# Reading a nanobody interface with 6-carboxy-5,6,7,8-tetrahydropterin synthase

The target is the enzyme 6-carboxy-5,6,7,8-tetrahydropterin synthase. The site the nanobody covers is mostly loops, with short stretches of strand and helix, and it mixes nonpolar side chains with histidines and acidic residues.

Target sequence: MICLKEFDFDAAHFLPNYNGKCEHLHGHTYKLVVKVEGTPDHEGMVLDFVRFKNLVKELVVSKLDHAFINDILPQPSAENIAVWVWQQLETPLHGPNYHLFEVEVWETKTSGIIYRGETC

Starting nanobody: EVQLQASGGGLVQAGGSLRLSCAASGSTDKIKLTAWYRQSPGKERELVAKSFRTYRKYADSVKGRFTISNDAAKNTVDLQMNSLKPEDTAVYYCNAQVLDSSRSSFRVYEVWGQGTQVTVSS

Folding the sequences together gives this model.
């Protein structure tokens, strides 16, 4: 069973080592989707949505919103942002009945990265 | 509210040197990137050099001859131009890319200085 929450944040970046694309500072309204997989507990919940929201806001959204992402990541592609988000959330979103399943980072309505914790 | 003032252009013989300076004023703490561009007659404006912290990027035509540098005490971004060639003749413009972020607003914009003429005679 999948429990999910969506978040928006505004951030700016540029890709200093990228050849010819995104050389200029530009901003996005990012969409973040976080998915937790698990089984309902004795109260019938995989994870309480208020606790879920507060963890993601505290650990991720509060740090990215209104940020210059190059201060956090030297190469702030949507791929690298997704991996960074996973790293912040993997342990906090792990419990007896649930675990982090997926992170999605969308730069636009049509361009996004889906990350499921795979190692390269 | 970021403003840029470019200076240091002039006439120089081929092989000579010039130093351009770009003074920033206003909300200079909001500047994230600085750059120098140039435009020759009949051509589009092109990037000459870009600066972000320790990261530097140069156009291939100026690598090894031009150096971009910052002076935080003076809020200036300089372009040292050595071994000048007639093809370096252009109007040079400084540029800043700004993030103005507050609790109620989020703006990304560019600011351009006025051009300064560099003429390299053969």
């Amino acid at each position: 069973m999948i429990c999910l929450k969506e978040f928006d944040f505004d951030a700016a970046h540029f890709l200093p080592n990228y050849n010819g694309k995104c050389e200029h500072l530009h901003g996005h309204t990012y969409k973040l989707v976080v998915k937790v997989e698990g089984t309902p507990d004795h109260e019938g919940m995989v994870l309480d949505f208020v606790r879920f929201k507060n963890l993601v806001k505290e650990l991720v959204v509060s740090k990215l919103d209104h940020a210059f992402i190059n201060d956090i990541l030297p190469q702030p592609s949507a791929e690298n942002i997704a991996v960074w988000v996973w790293q912040q959330l993997e342990t906090p979103l792990h419990g007896p009945n649930y675990h982090l399943f997926e992170v999605e980072v969308w730069e636009t309505k049509t361009s996004g990265i889906i990350y499921r914790g795979e190692t390269c | 509210e970021v403003q840029l003032q470019a200076s240091g252009g002039g006439l120089v013989q081929a092989g000579g040197s010039l130093r351009l300076s770009c003074a920033a004023s206003g909300s200079t703490d909001k500047i994230k990137l600085t750059a120098w561009y140039r435009q020759s007659p009949g051509k589009e404006r092109e990037l000459v050099a870009k600066s972000f912290r320790t990261y530097r990027k140069y156009a291939d035509s100026v690598k090894g001859r031009f150096t971009i540098s910052n002076d935080a005490a003076k809020n200036t971004v300089d372009l040292q131009m050595n071994s000048l060639k007639p093809e370096d003749t252009a109007v040079y413009y400084c540029n800043a890319q700004v993030l103005d972020s507050s609790r109620s607003s989020f703006r990304v914009y560019e600011v351009w200085g006025q051009g300064t003429q560099v003429t390299v005679s053969s």

Numbering runs sequentially along each chain, without an antibody scheme. In the starting model, the nanobody's three binding loops share the site: CDR1 meets target F14, L25 and F68, CDR2 reaches target F14, P16, E23, F68, N70 and D71, and CDR3 covers target D10 to A12, H24 to H26, H66 and F68.

All structures and binding effects here are computed and would need testing by experiment. Each design makes one swap in the running best, which at first is the starting nanobody.

## Design 1: Y55->F

What happens when Y55->F removes a hydroxyl from CDR2?

Result: Predicted binding is essentially unchanged. The tyrosine rests against target F14 and P16 and hydrogen-bonds to the P16 backbone, while phenylalanine keeps only the P16 packing. The hydrogen bond seems to add little here, and the swap is not kept.

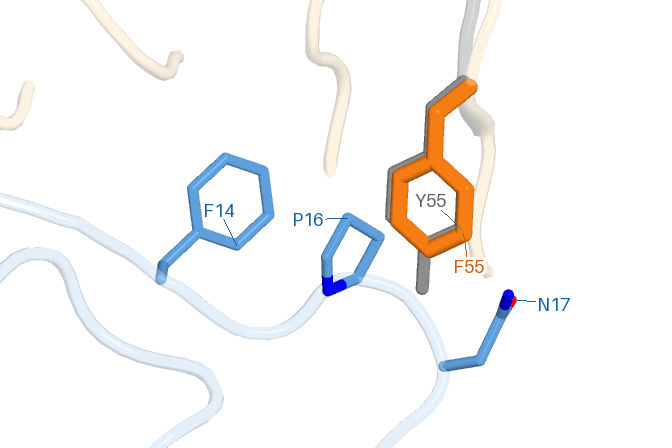
Y55->F is shown with the old side chain in gray, the new one in orange and target F14, P16 and N17 in blue. Dashes in these pictures mark polar contacts in a single prediction; a bond that most other predictions lack is treated as absent in the text.

## Design 2: F52->L

How does the interface respond to F52->L, which trades a CDR2 ring for a smaller, branched side chain?

Result: The modelled interface is about as good as before. Leucine retains contact with target F14 and F68 but loses N70. Elsewhere, binder K50 meets target F14 and binder Y55 meets target N17, while binder V108 leaves target H26. These changes may offset one another, and the running best keeps F52.

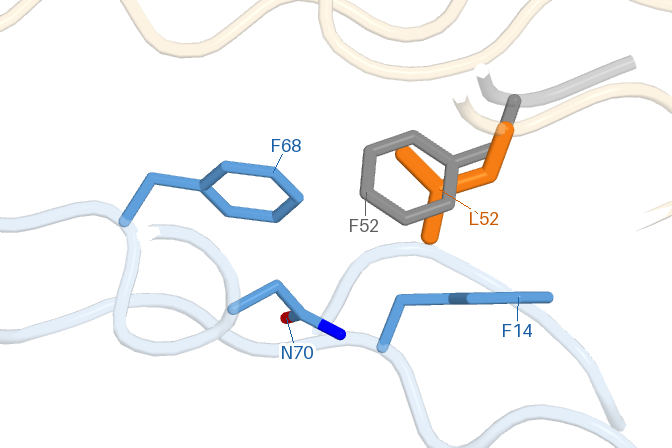
F52->L is shown with target F14, F68 and N70.

## Design 3: R103->T

Does removing a positive charge from CDR3 with R103->T matter?

Result: Little change in affinity is expected. The arginine only grazes target H66, and threonine makes no lasting contact, so there is probably little at stake. The swap is set aside.

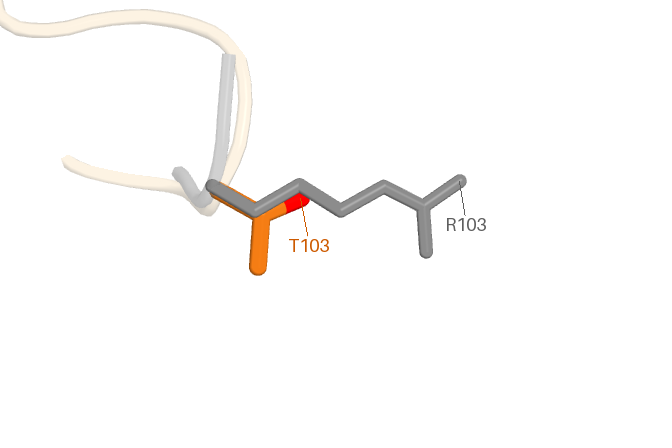
R103->T is shown with no target residue near enough to draw.

## Design 4: F106->T

What follows when F106->T puts a small polar residue in place of a CDR3 ring?

Result: Predicted binding stays about the same. Phenylalanine lies across target D10, A11, A12 and H66, whereas threonine touches A11 and hydrogen-bonds to H66. Binder R53 gains packing and a backbone hydrogen bond at target N70, and binder V108 loses target H26. The new polar contacts may make up for the lost packing, but the running best keeps F106.

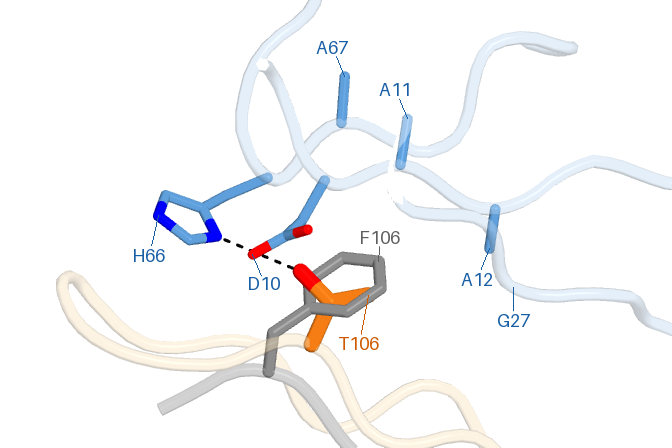
F106->T appears among target D10, A11, A12, G27, H66 and A67.

## Design 5: E110->T

What does E110->T do by making a CDR3 side chain shorter and neutral?

Result: It leaves predicted binding roughly unchanged. The glutamate's hydrogen bond to target H24 disappears, and threonine finds no steady partner. That bond appears dispensable in this setting, and the starting nanobody remains the running best.

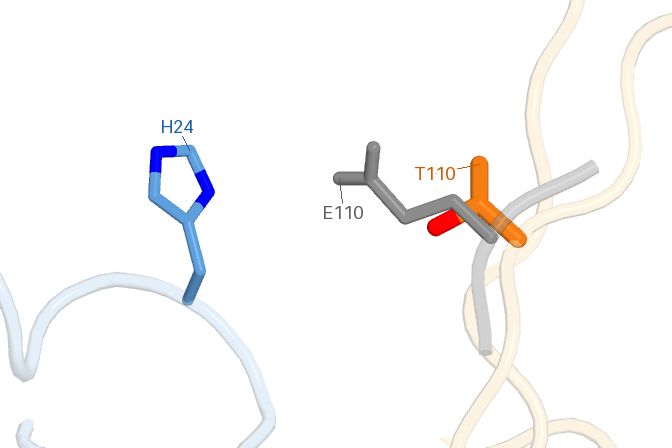
E110->T is shown beside target H24.

## Design 6: S101->Y

How does CDR3 respond to the added bulk of S101->Y?

Result: Predicted binding is reduced. Serine hydrogen-bonds to the backbone of target H66, while tyrosine leans against that residue without the bond. A small side chain may fit this close approach better than a large ring. The swap is dropped.

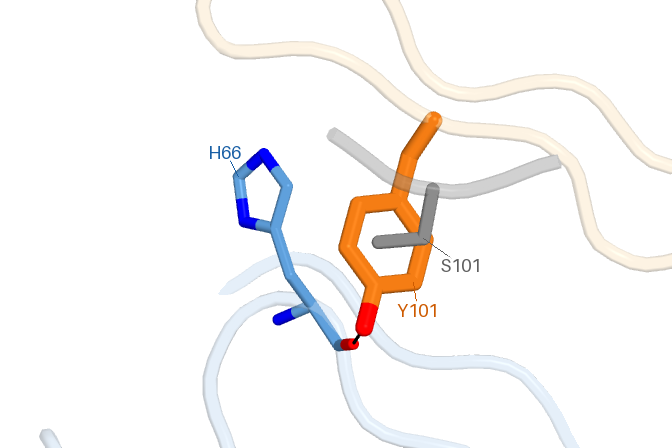
S101->Y is shown beside target H66.

## Design 7: Q97->G

What happens when Q97->G removes a side chain at the base of CDR3?

Result: The modelled interface improves. Glutamine packs against target L25 and hydrogen-bonds to its backbone, whereas glycine hardly reaches it. Binder K32 also loses target L25, and binder S101 loses its bond to the target H66 backbone.

These losses do not explain the gain. Glycine may relieve crowding or let the loop settle differently. This design becomes the running best.

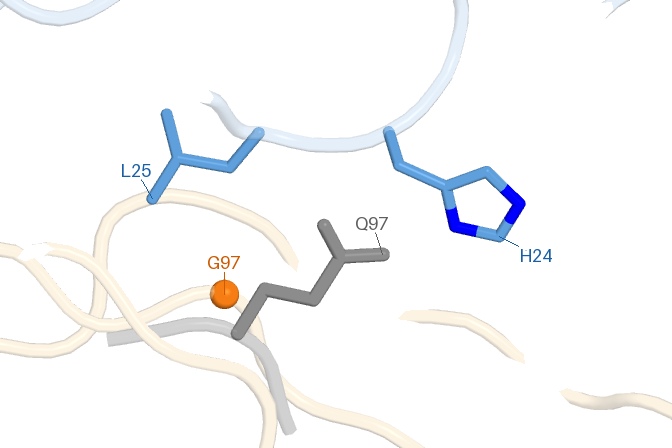
Q97->G is shown with target H24 and L25.

## Design 8: L33->I

Does moving a side-chain branch in CDR1 with L33->I make a difference?

Result: The swap is expected to enhance affinity. Both isomers sit against target F14 and L25. Around them, binder K32 regains target L25 and binder R53 adds packing and a backbone hydrogen bond at target N70, while binder S101 and V108 lose packing against target H66 and H26, respectively.

Isoleucine branches closer to the backbone, which may seat the nanobody more favorably on this nonpolar patch. The running best now carries Q97->G and L33->I.

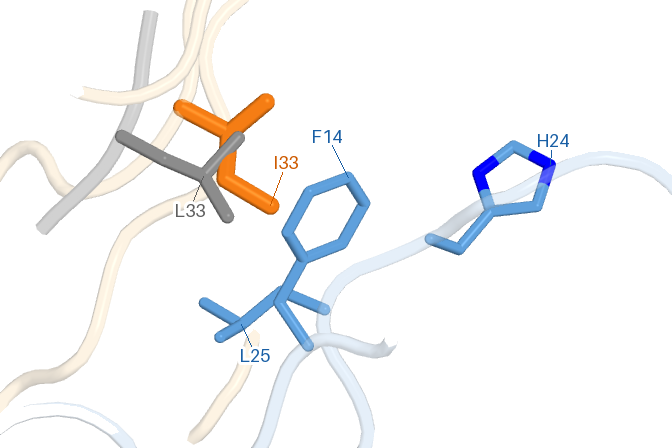
L33->I appears with target F14, H24 and L25.

## Design 9: K57->H

What is the effect of K57->H, which places a shorter, mostly neutral side chain in CDR2?

Result: Predicted binding is sharply reduced. Lysine lies against target E23 and forms a salt bridge with it, while histidine instead hydrogen-bonds to target N17. Among other shifts, binder K32 loses target L25 and binder R53 loses target N70, although CDR3 gains some packing. The missing charge pair is a likely cause, and binder K57 stays.

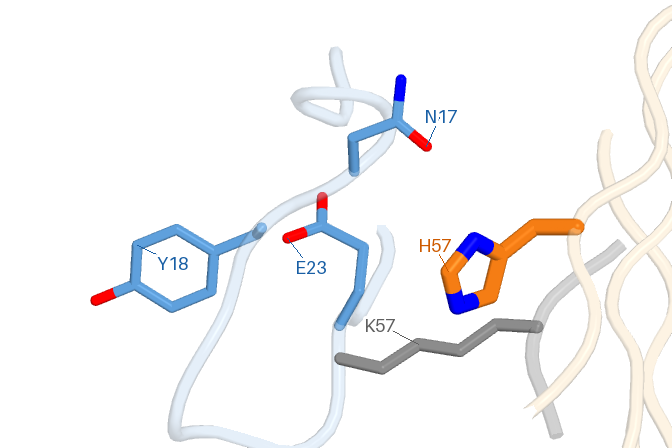
K57->H is shown with target N17, Y18 and E23.

## Design 10: R103->P

What comes of restricting the CDR3 backbone with R103->P?

Result: The modelled interface holds about level. Proline, like arginine, only brushes target H66. Together with the earlier threonine, this suggests a tolerant position at the rim of the interface. The running best does not change.

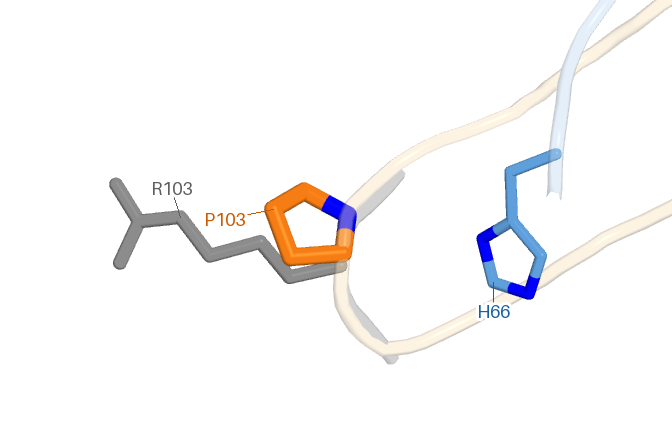
R103->P is shown near target H66.

## Design 11: E110->N

How does a neutral amide fare in CDR3 with E110->N?

Result: The modelled interface deteriorates. Asparagine exchanges the hydrogen bond to target H24 for packing there and a bond to the target L25 backbone. Binder framework residue Y37 also engages target H24, but binder R53 loses target N70, and binder Y55 shifts its backbone partner from target N17 to P16.

Threonine also lacks the bond to target H24, at no clear cost in the starting nanobody, so the wider rearrangement or the changed background may be responsible. The swap is not kept.

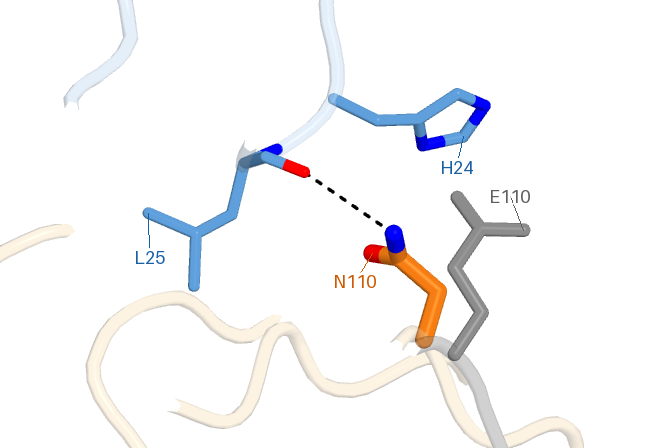
E110->N appears beside target H24 and L25.

## Design 12: F52->L

What does F52->L do in CDR2 now that the nanobody carries G97 and I33?

Result: This time a large reduction in affinity is expected. Leucine touches target F14, F68 and N70, just as phenylalanine does, and binder S101 gains contact with target H66, so the contacts do not account for the drop. The running best may depend more on the ring's exact fit than the starting nanobody does, and it keeps F52.

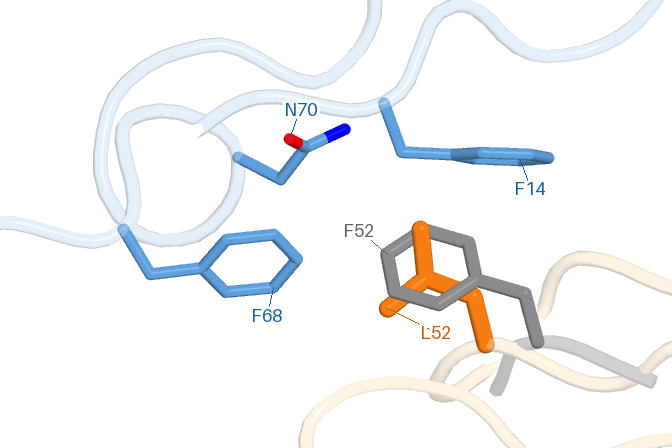
F52->L is shown among target F14, F68 and N70.

## Design 13: V98->P

What happens when V98->P places proline next to binder G97 in CDR3?

Result: Predicted binding is greatly reduced. Valine makes only glancing contact with target L25, and the proline variant cannot be placed reliably on the target, so its contacts are unknown. Proline restricts the backbone and lacks an amide hydrogen, which may disturb the base of the loop. The swap is discarded.

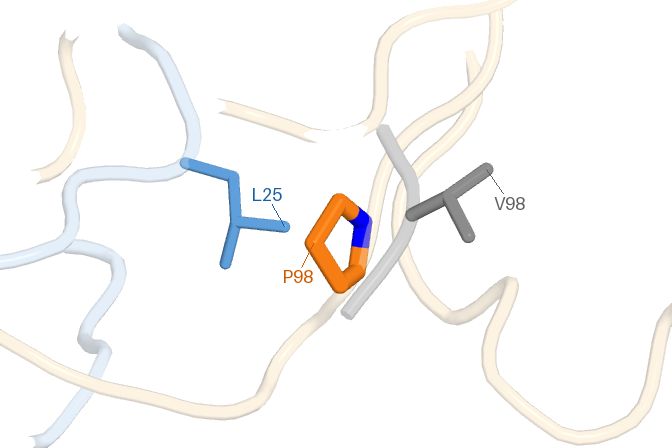
V98->P is shown near target L25, with the variant laid onto the earlier design's pose.

## Design 14: G97->S

How does the base of CDR3 respond when G97->S adds a small side chain?

Result: The swap is expected to reduce affinity. Serine packs against target L25, which glycine scarcely touches. Other contacts appear too, but binder K50 loses target F14 and binder R53 loses target N70. With both serine and glutamine faring worse than glycine, free space or backbone freedom seems valuable here. Binder G97 stays.

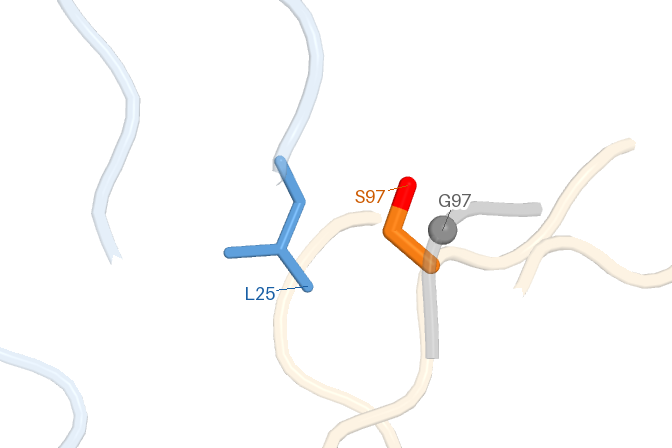
G97->S is shown beside target L25.

## Design 15: F106->K

What follows when F106->K replaces the CDR3 ring with a flexible, positively charged chain?

Result: The modelled interface deteriorates severely. Phenylalanine covers target D10, A11, A12 and H66, whereas the lysine variant has no dependable bound arrangement to inspect. Threonine is tolerated in the starting nanobody, so lysine's charge or length may matter more than the missing ring, though the backgrounds differ. The running best keeps F106.

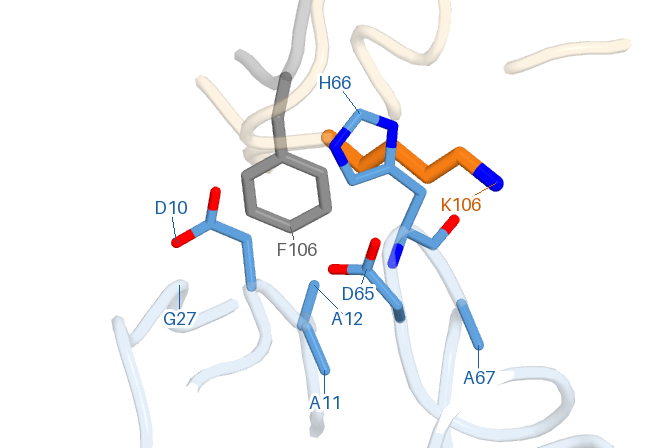
F106->K, laid onto the earlier design's pose, is shown with target residues including D10, A11, A12 and H66.

## Design 16: F52->V

How does a compact nonpolar side chain fare in CDR2 with F52->V?

Result: Predicted binding is reduced. Valine keeps contact with target F14 and F68 but loses N70. Binder R53 adds packing against target F68 and D71, and binder S101 against target H66. Like leucine in this background, valine may fill the space less well than the flat ring. The swap is not kept.

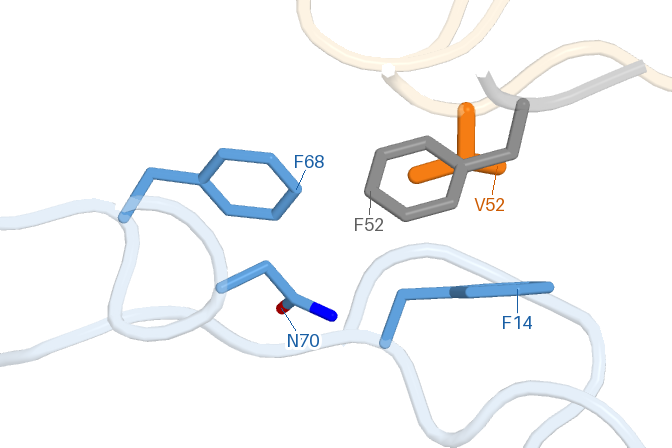
F52->V appears with target F14, F68 and N70.

## The nanobody with L33->I and Q97->G

The best design overall is design 8, which carries L33->I and Q97->G. Its predicted binding is greatly improved over the start, and its interface is modelled with moderate confidence.

Final nanobody: EVQLQASGGGLVQAGGSLRLSCAASGSTDKIKITAWYRQSPGKERELVAKSFRTYRKYADSVKGRFTISNDAAKNTVDLQMNSLKPEDTAVYYCNAGVLDSSRSSFRVYEVWGQGTQVTVSS

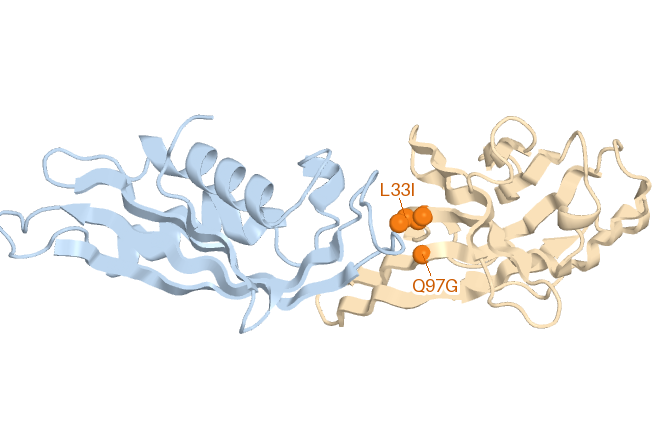
The whole complex is shown with the target in pale blue, the nanobody in pale orange and the swaps L33->I and Q97->G as orange spheres.

## What this target wants from a binder

The predictions favor closely fitted nonpolar side chains over target F14, L25 and F68, especially isoleucine at binder position 33 and phenylalanine at 52. Binder K32, L99 and V108 also cover this patch, though no swap tests them. Nearby, the models prefer glycine at binder position 97, even though larger residues touch the target more.

Positive charges face the acidic parts of the site. The predictions favor binder K57 opposite target E23, and they pair the untested binder R53 with target D71. In CDR3, they favor serine over tyrosine at 101 and retain F106 across the target strand and E110 beside target H24. Threonine is tolerated at either 106 or 110 in the starting nanobody, and binder position 103 accepts both replacements tried.

The predictions argue against histidine at binder position 57, proline at 98, lysine at 106 and asparagine at 110. They also disfavor smaller side chains at 52 once binder I33 and G97 are in place, so a swap tolerated in one background should not be assumed harmless in another.